# Design review of an antibody Fv against PqqD

The target was bacterial coenzyme PQQ synthesis protein D (PqqD): MSKLNSLAISENGFIFKPSTGESFTTNEIGLLIISFLKQGKTADEIINEITKEFDVDAISAGRDLYEYLDFLKREKMLD

The starting Fv was: VH: QITLKESGPTLVKPTQTLTLTCTFSGFSPTTGYRGDSWIRQPPGKALEWLALIGAGGMTANNPSLKSRLTVTKDTSKNQVVLTMTNMDPVDTATYYCARNEGDIGFAYWGQGTLVTVSS VL: DIQMTQSPSSLSTSVGDRVTITCRASQGIDDDLAWYQQKPGKAPKLLIYEASSLQSGVASRFSGSGSGTDFTFTISSLQPEDVATYFCQQYYLSSRTFGQGTKLEIK

Predicted complex (target, then binder):
């Protein structure tokens, strides 16, 4: 969580990594997932929130979430 | 086995905008999607990474070119699109798309497409 | 941005010889380093990842070592089909940078 909390994030989907000076852009769902992670939500809670907000089933939402979490870890944005 | 193929114009005039499409066929052999990149190589020169698009629609651009580059993804067509504005003859290069899997670097590459920028 | 400096820029040697190519990163990159082989007119082929791990389907005469800033790529016994340009590449940062390449020829 410490890497995630260090990110500077805008409402427009801009993300800045202070540790490296790198910048990223993400979309609405990507922002939402990061905000839920910052709130301490579990993967199951996040999947449930995604299925409420978007027209997607829980299996698909879970697959997309774990893919995103792996990406964040690889890019050193998540512990 | 996944395959990648670049498509788009091979000749572009200075100041024009280049649009290249990478089309994926097949499926990733082991794990979920990790990200796709555009990379270019001027004739006889080093490879230069341009941009990536990853999970959650996350994108990052080469900071020396970032204002000129846009990468988008159309998952319904299995395509990743690069748009590069204000082309110049120094941008003449072979353009590749490549897929990054986990921590193993670029395991899958397209064949590349030569883009020549001249008047 | 992380600059990758390869040495030598070109190398001419004999079949059966041991080939050594080095790569130096401008800052620590742990083991987030890959080596590629590129033949004329072809896309690069991944040989080594995580500095020392051999990619599936790659001949065992290829190897890599190092961590931090100094990395070495070795061909234990050069074969005729190994004539190519070799590149290192860091993926520690999102801006994946490549070395300038080492052109390998047989004399």
């Amino acid at each position: 969580m410490s890497k995630l909390n260090s990110l500077a994030i805008s409402e427009n989907g801009f993300i800045f990594k202070p540790s490296t000076g790198e910048s990223f852009t993400t979309n609405e769902i990507g922002l939402l997932i990061i905000s839920f992670l910052k709130q301490g939500k579990t993967a199951d809670e996040i999947i449930n929130e995604i299925t409420k907000e978007f027209d997607v089933d829980a299996i698909s939402a879970g697959r997309d979430l774990y893919e995103y979490l792996d990406f964040l870890k690889r890019e050193k944005m998540l512990d | 086995q996944i395959t990648l193929k670049e498509s788009g114009p091979t000749l572009v005039k200075p100041t024009q905008t280049l649009t290249l499409t990478c089309t994926f066929s097949g499926f990733s052999p082991t794990t979920g999607y990790r990200g796709d990149s555009w990379i270019r190589q001027p004739p006889g020169k080093a490879l230069e990474w341009l941009a990536l698009i990853g999970a959650g629609g996350m994108t990052a651009n080469n900071p020396s070119l970032k204002s000129r580059l846009t990468v988008t993804k159309d998952t319904s067509k299995n395509q990743v699109v690069l748009t590069m504005t204000n082309m110049d003859p120094v941008d003449t290069a072979t353009y590749y798309c490549a897929r990054n899997e986990g921590d193993i670097g670029f395991a899958y590459w397209g064949q590349g497409t030569l883009v020549t920028v001249s008047s | 941005d992380i600059q990758m400096t390869q040495s030598p820029s070109s190398l001419s040697t004999s079949v059966g010889d041991r080939v050594t190519i080095t790569c130096r990163a401008s800052q620590g990159i742990d083991d987030d380093l890959a080596w590629y082989q590129q033949k004329p007119g072809k896309a690069p082929k991944l040989l080594i990842y995580e500095a020392s791990s051999l990619q599936s389907g790659v001949a065992s005469r290829f190897s890599g070592s190092g961590s931090g800033t100094d990395f070495t790529f070795t061909i234990s016994s050069l074969q005729p089909e190994d004539v190519a340009t070799y590149f290192c590449q860091q993926y520690y940062l999102s801006s994946r940078t490549f070395g300038q390449g080492t052109k390998l020829e047989i004399k």

The site combined a strand region around target Phe24 and Thr25 with a helix carrying aromatic Tyr68 and Phe71 among charged residues. Heavy-chain CDR-H2 spanned both, with its Met58 lying against all three rings. At the polar edge, light-chain Asp32 and Arg96 formed salt bridges with target Lys76 and Glu75, respectively.

Residues are numbered sequentially along each chain, without an antibody numbering scheme. All structures and outcomes here were computed, and none was measured.

## Aspartate in place of heavy-chain Gly102, serine in place of light-chain Arg96

These mutations appeared detrimental to predicted binding. Serine lost arginine's salt bridge to target Glu75, a plausible cause, while aspartate gave up glycine's faint contact with target Arg74. The pose also shifted, separating heavy-chain Tyr33 from target Glu67 and heavy-chain Ala55 from target Phe71.

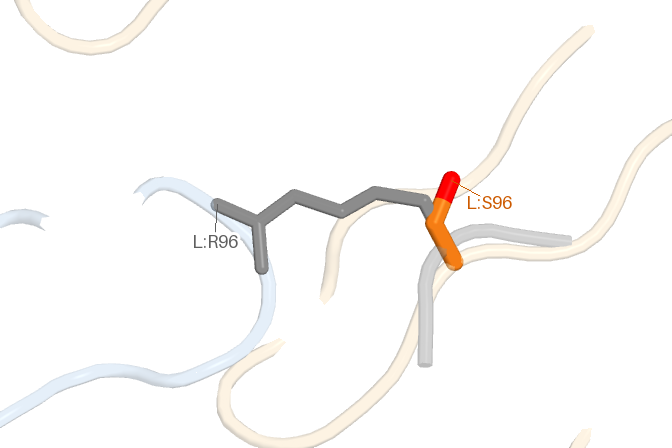
Serine in place of light-chain Arg96 is shown with the old binder laid onto the new pose, the old side chain gray, the new orange, and no target residue (blue elsewhere) near enough to draw. Only one of the repeated predictions is pictured each time, with dashes for its possible hydrogen bonds; the description keeps to bonds found in a majority of the models.

## Serine in place of heavy-chain Gly57, proline in place of light-chain Ser95

This candidate gave a predicted affinity loss. Like glycine, serine only grazed target Thr25 through Asn27. Proline made no lasting contact, and neighbouring light-chain Ser94 lost its contact with target Phe24 and its hydrogen bond to target Glu75. Proline's constrained backbone may have distorted CDR-L3.

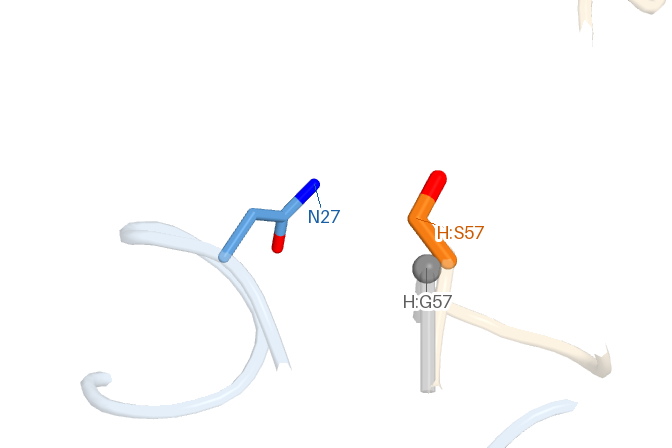
Serine in place of heavy-chain Gly57 is shown beside target Asn27.

## Tryptophan in place of light-chain Tyr92, lysine in place of light-chain Ser94

In the model, this pair likely made the Fv a far looser binder than the best design so far. Tyr92 had rested against target Lys76, and Ser94 had hydrogen-bonded to target Glu22 and Glu75. Larger side chains may have crowded this edge, but no reliable pose emerged to confirm it.

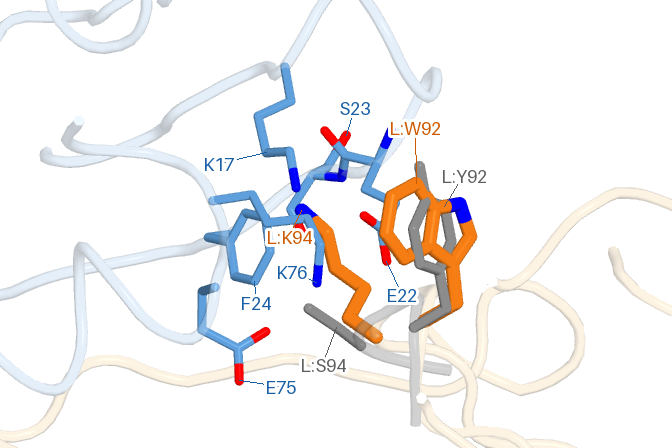
Light-chain Trp92 and Lys94 are overlaid on the earlier pose near target Glu22, Phe24, Glu75 and Lys76.

## Tryptophan in place of heavy-chain Gly54, glutamate in place of heavy-chain Asn100

This candidate's computed affinity probably sank far below that of the best design so far. Gly54 had brushed target Phe71, while Asn100 had no regular partner. The new complex was too uncertain to interpret, though an indole ring may not have fitted where glycine sat.

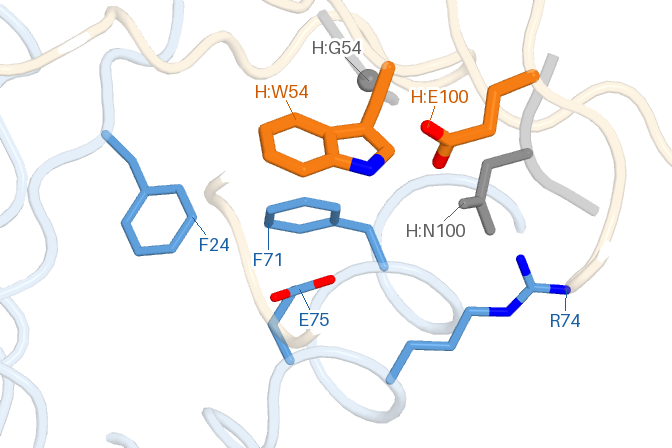
Heavy-chain Trp54 and Glu100 are shown with target Phe24, Phe71, Arg74 and Glu75.

## Tyrosines in place of heavy-chain Gly32 and Leu52, leucine in place of heavy-chain Asp103

The three mutations appeared highly detrimental to modelled binding. Leu52 had leaned on target Phe71, Asp103 had skimmed target Arg74, and Gly32 had made no consistent contact. Added bulk or the lost negative charge could have mattered, but the Fv could not be placed with confidence.

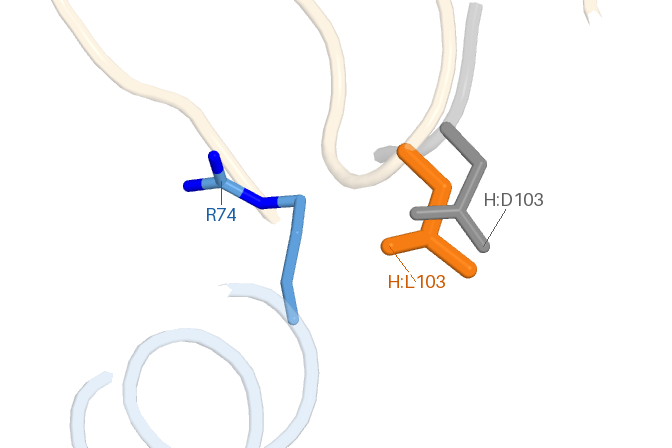
Leucine in place of heavy-chain Asp103 is overlaid on the earlier pose beside target Arg74.

## Tryptophan in place of heavy-chain Met58, histidine in place of light-chain Leu93

This pair brought a large predicted affinity loss. Met58 had nestled among target Ile15, Phe24, Thr26, Tyr68, Phe71 and Met77, while Leu93 had covered target Thr20 and Glu22. No dependable pose remained. A pocket suited to flexible methionine may have excluded rigid tryptophan, although histidine could have shared the blame.

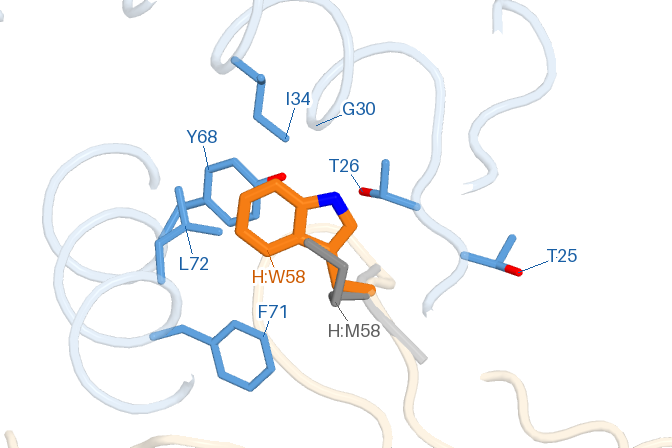
Tryptophan in place of heavy-chain Met58 is overlaid on the earlier pose among target Thr26, Tyr68, Phe71 and Leu72.

## Leucine in place of heavy-chain Gly57, tryptophan in place of light-chain Asp32

By prediction, these mutations likely made a looser binder than the best design so far. Leucine added no firm contact. Tryptophan exchanged the salt bridge to target Lys76 for glancing contacts with target Arg74 and Lys76, suggesting that this basic patch preferred a carboxylate to a ring.

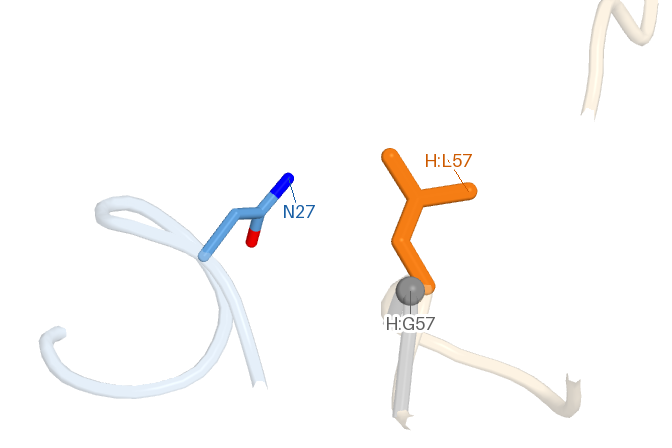
Leucine in place of heavy-chain Gly57 is shown beside target Asn27.

## Isoleucine in place of heavy-chain Gly57, glutamate in place of heavy-chain Asn100

This candidate's predicted affinity probably fell far below that of the best design so far. Neither original residue had gripped the target, and the new pose was unreliable, so contacts offered no explanation. Both candidates carrying heavy-chain Glu100 fared badly, casting suspicion on it without isolating it.

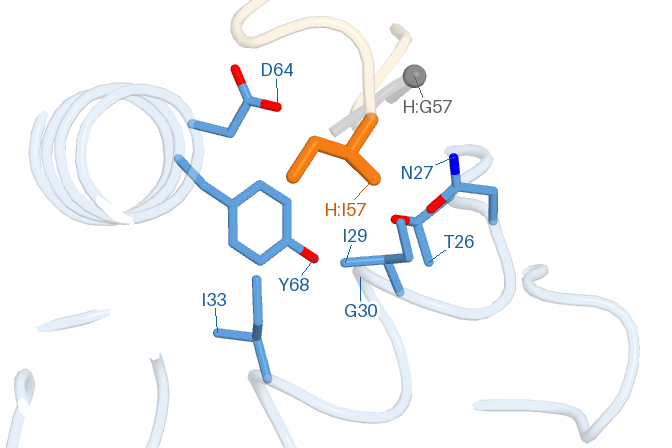
Isoleucine in place of heavy-chain Gly57 is shown with target Thr26, Asn27, Ile29 and Tyr68.

## Methionine in place of heavy-chain Gly56, alanine in place of heavy-chain Ile104

These mutations appeared beneficial to predicted binding, and both were carried forward. Gly56 had offered only backbone hydrogen bonds to target Thr26 and Asn27. Methionine kept those, added a main-chain bond with Asn27, and laid its side chain against target Ile29, Gly30, Asp64 and Tyr68. Heavy-chain Thr59 also gained a hydrogen bond to target Thr25.

Position 104 had no stable contact before or after. Burial of a flexible, nonpolar side chain against the target's helices was therefore the likelier explanation, though it was not tested alone.

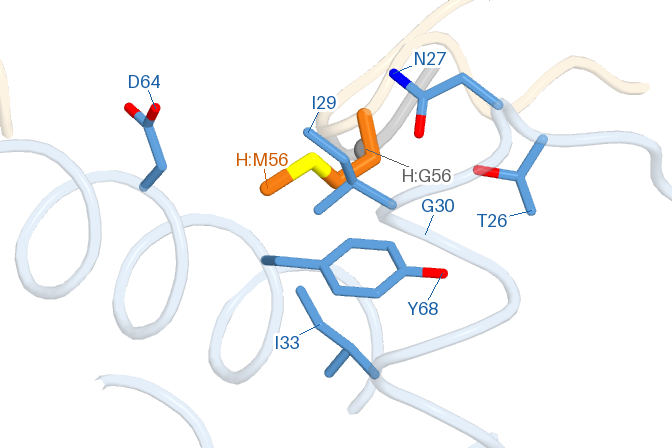
Methionine in place of heavy-chain Gly56 is shown among target Asn27, Ile29, Gly30, Asp64 and Tyr68.

## Lysine in place of heavy-chain Leu52, glutamine in place of heavy-chain Ala60

This candidate showed a large loss in computed affinity. Lysine turned a marginal contact with target Glu75 into a salt bridge, and glutamine kept alanine's contact with target Phe24. However, heavy-chain Ala55 came off target Phe71, and light-chain Tyr92 off target Lys76. Stripping water from polar groups beside the aromatic patch may have cost more than the bridge returned.

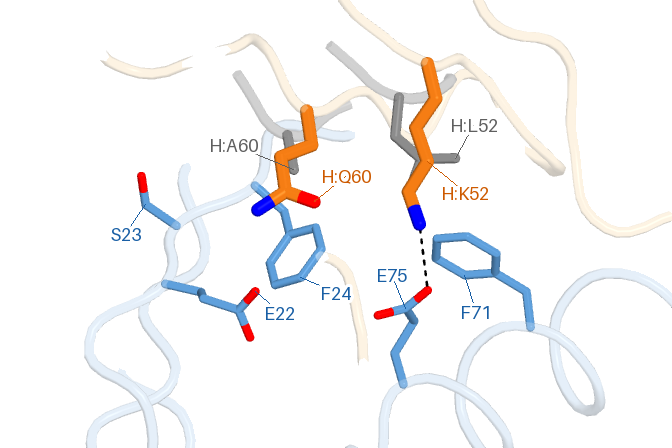
Heavy-chain Lys52 and Gln60 are shown with target Phe24, Phe71 and Glu75.

## Glycine in place of heavy-chain Asp103, alanine in place of light-chain Tyr92, glycine in place of light-chain Ser95

Together these likely made the modelled Fv a much looser binder than the best design so far. In that design, Asp103 formed a salt bridge with target Arg74, Tyr92 lay against target Lys76, and the Ser95 backbone bonded to target Glu22. All three interactions disappeared, and their combined loss plausibly explained the drop.

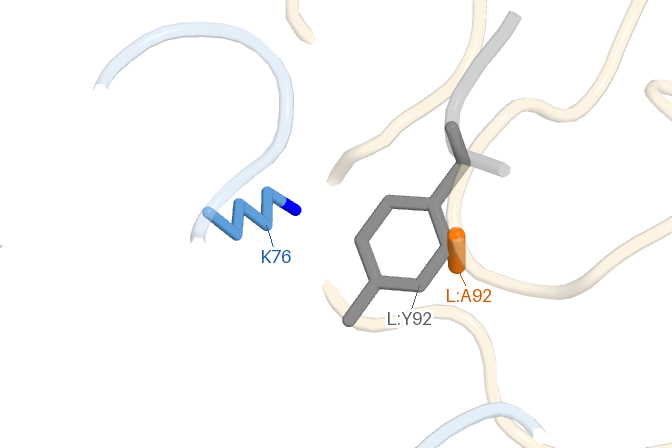
Alanine in place of light-chain Tyr92 is shown beside target Lys76.

## Aspartate in place of heavy-chain Gly57, serine in place of heavy-chain Gly105

This candidate's predicted affinity probably rose above that of the best design so far, and both mutations were kept. Aspartate still only skirted target Thr25 through Asn27, and serine, like glycine, found no steady partner. The one new interaction joined the heavy-chain Asp103 backbone to target Arg74. Replacing glycines may have steadied the loops, but the mutated residues' own contacts did not explain the gain.

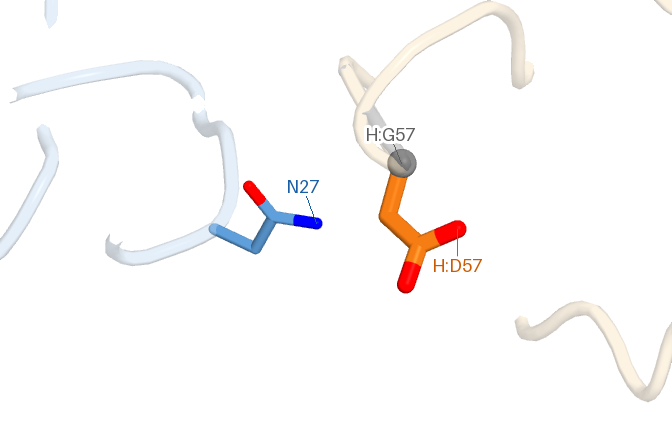
Aspartate in place of heavy-chain Gly57 is shown beside target Asn27.

## Threonine in place of heavy-chain Gly32, alanine in place of heavy-chain Gly35, isoleucine in place of heavy-chain Ala55

This trio appeared beneficial to computed binding and was carried forward. Isoleucine kept alanine's contacts with target Glu67 and Tyr68, and reached target Asp64 instead of Phe71. The new threonine and alanine touched the helix only lightly, but heavy-chain Thr31 now met target Arg63, and heavy-chain Tyr33 settled against target Asp70 and Phe71.

Broader coverage of the helix seemed to outweigh contacts lost at target Leu72 and Arg74. No single mutation could be credited.

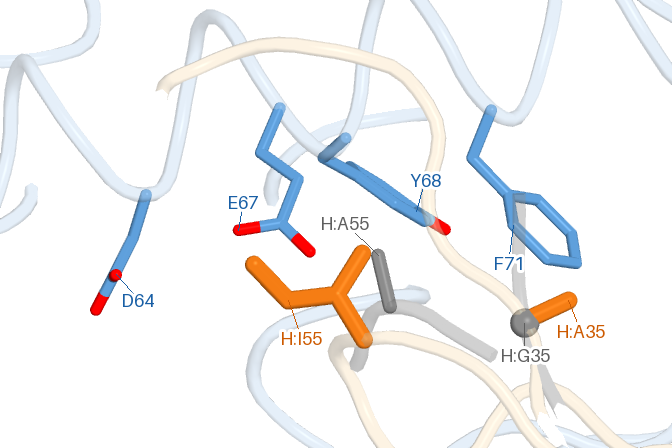
Heavy-chain Ile55 and Ala35 are shown with target Asp64, Glu67, Tyr68 and Phe71.

## Valine in place of heavy-chain Ala60, arginine in place of light-chain Tyr92, asparagine in place of light-chain Ser94

These mutations produced a large predicted affinity loss. Valine still met target Phe24, and asparagine preserved serine's hydrogen bonds to target Lys17 and Glu75. Arginine, however, lost tyrosine's packing and backbone bond to target Lys76 and put a positive charge beside it, making repulsion a plausible cause.

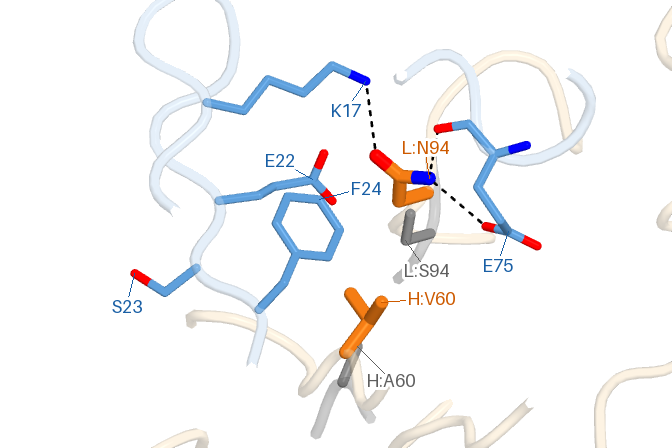
Light-chain Asn94 and heavy-chain Val60 are shown with target Lys17, Glu22, Phe24 and Glu75.

## Lysine in place of heavy-chain Thr30, serine in place of heavy-chain Thr59

This pair likely left predicted binding neither tighter nor looser than in the best design so far, and was not kept. Position 30 remained without a steady contact. Serine reproduced both of threonine's hydrogen bonds to target Thr25, suggesting that the methyl group was dispensable.

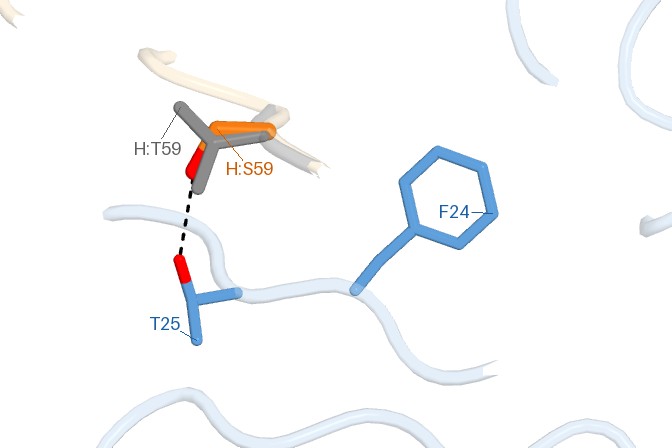
Serine in place of heavy-chain Thr59 is shown with target Phe24 and Thr25.

## Asparagine in place of heavy-chain Ile55, tyrosine in place of light-chain Ser94

This candidate's modelled affinity probably sank far below that of the best design so far. Asparagine gained a hydrogen bond to target Glu67 but lost isoleucine's reach to target Asp64. Tyrosine lay against target Glu22 and Phe24 without serine's bonds to target Lys17 and Glu75. Either reduced helix packing or the broken polar network could have been responsible.

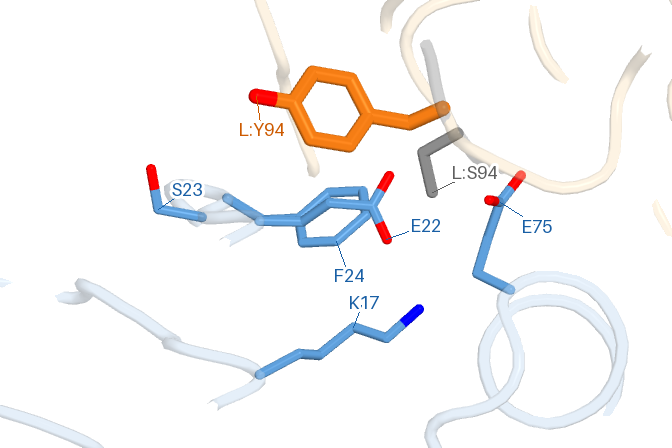
Tyrosine in place of light-chain Ser94 is shown with target Lys17, Glu22, Phe24 and Glu75.

## The final design and what PqqD favored

The best design overall was: VH: QITLKESGPTLVKPTQTLTLTCTFSGFSPTTTYRADSWIRQPPGKALEWLALIGIMDMTANNPSLKSRLTVTKDTSKNQVVLTMTNMDPVDTATYYCARNEGDASFAYWGQGTLVTVSS VL: DIQMTQSPSSLSTSVGDRVTITCRASQGIDDDLAWYQQKPGKAPKLLIYEASSLQSGVASRFSGSGSGTDFTFTISSLQPEDVATYFCQQYYLSSRTFGQGTKLEIK

It carried heavy-chain Thr32, Ala35, Ile55, Met56, Asp57, Ala104 and Ser105, with the light chain unchanged. Its predicted binding was far better than at the start, and its interface was modelled with confidence.

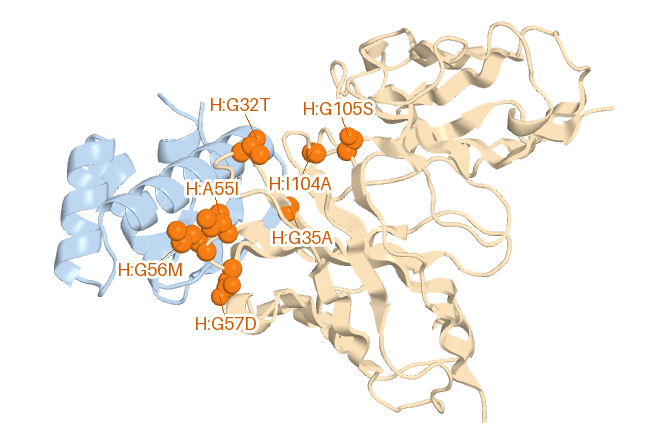
The final complex is shown with the target pale blue, the binder pale orange and the mutated side chains as orange spheres.

The predictions favored an aliphatic CDR-H2 surface: flexible methionines at heavy-chain 56 and 58, isoleucine at 55 along the helix, and leucine at 52 and alanine at 60 against target Phe71 and Phe24. Backbone bonds to target Thr25 through Asn27 held this loop, with threonine or serine serving at heavy-chain 59. Heavy-chain Thr31 and Tyr33 extended the helix coverage.

At the charged edge, they favored the original light-chain partners: acidic Asp32 and aromatic Tyr92 for target Lys76, basic Arg96 for target Glu75, and small, polar Ser94 for target Lys17 and Glu75. Although mutations were always tested in groups, the predictions argued against large aromatics at heavy-chain 52, 54 and 58, lysine at heavy-chain 52, glutamate at heavy-chain 100, bulk at light-chain 94, and positive charge beside target Lys76.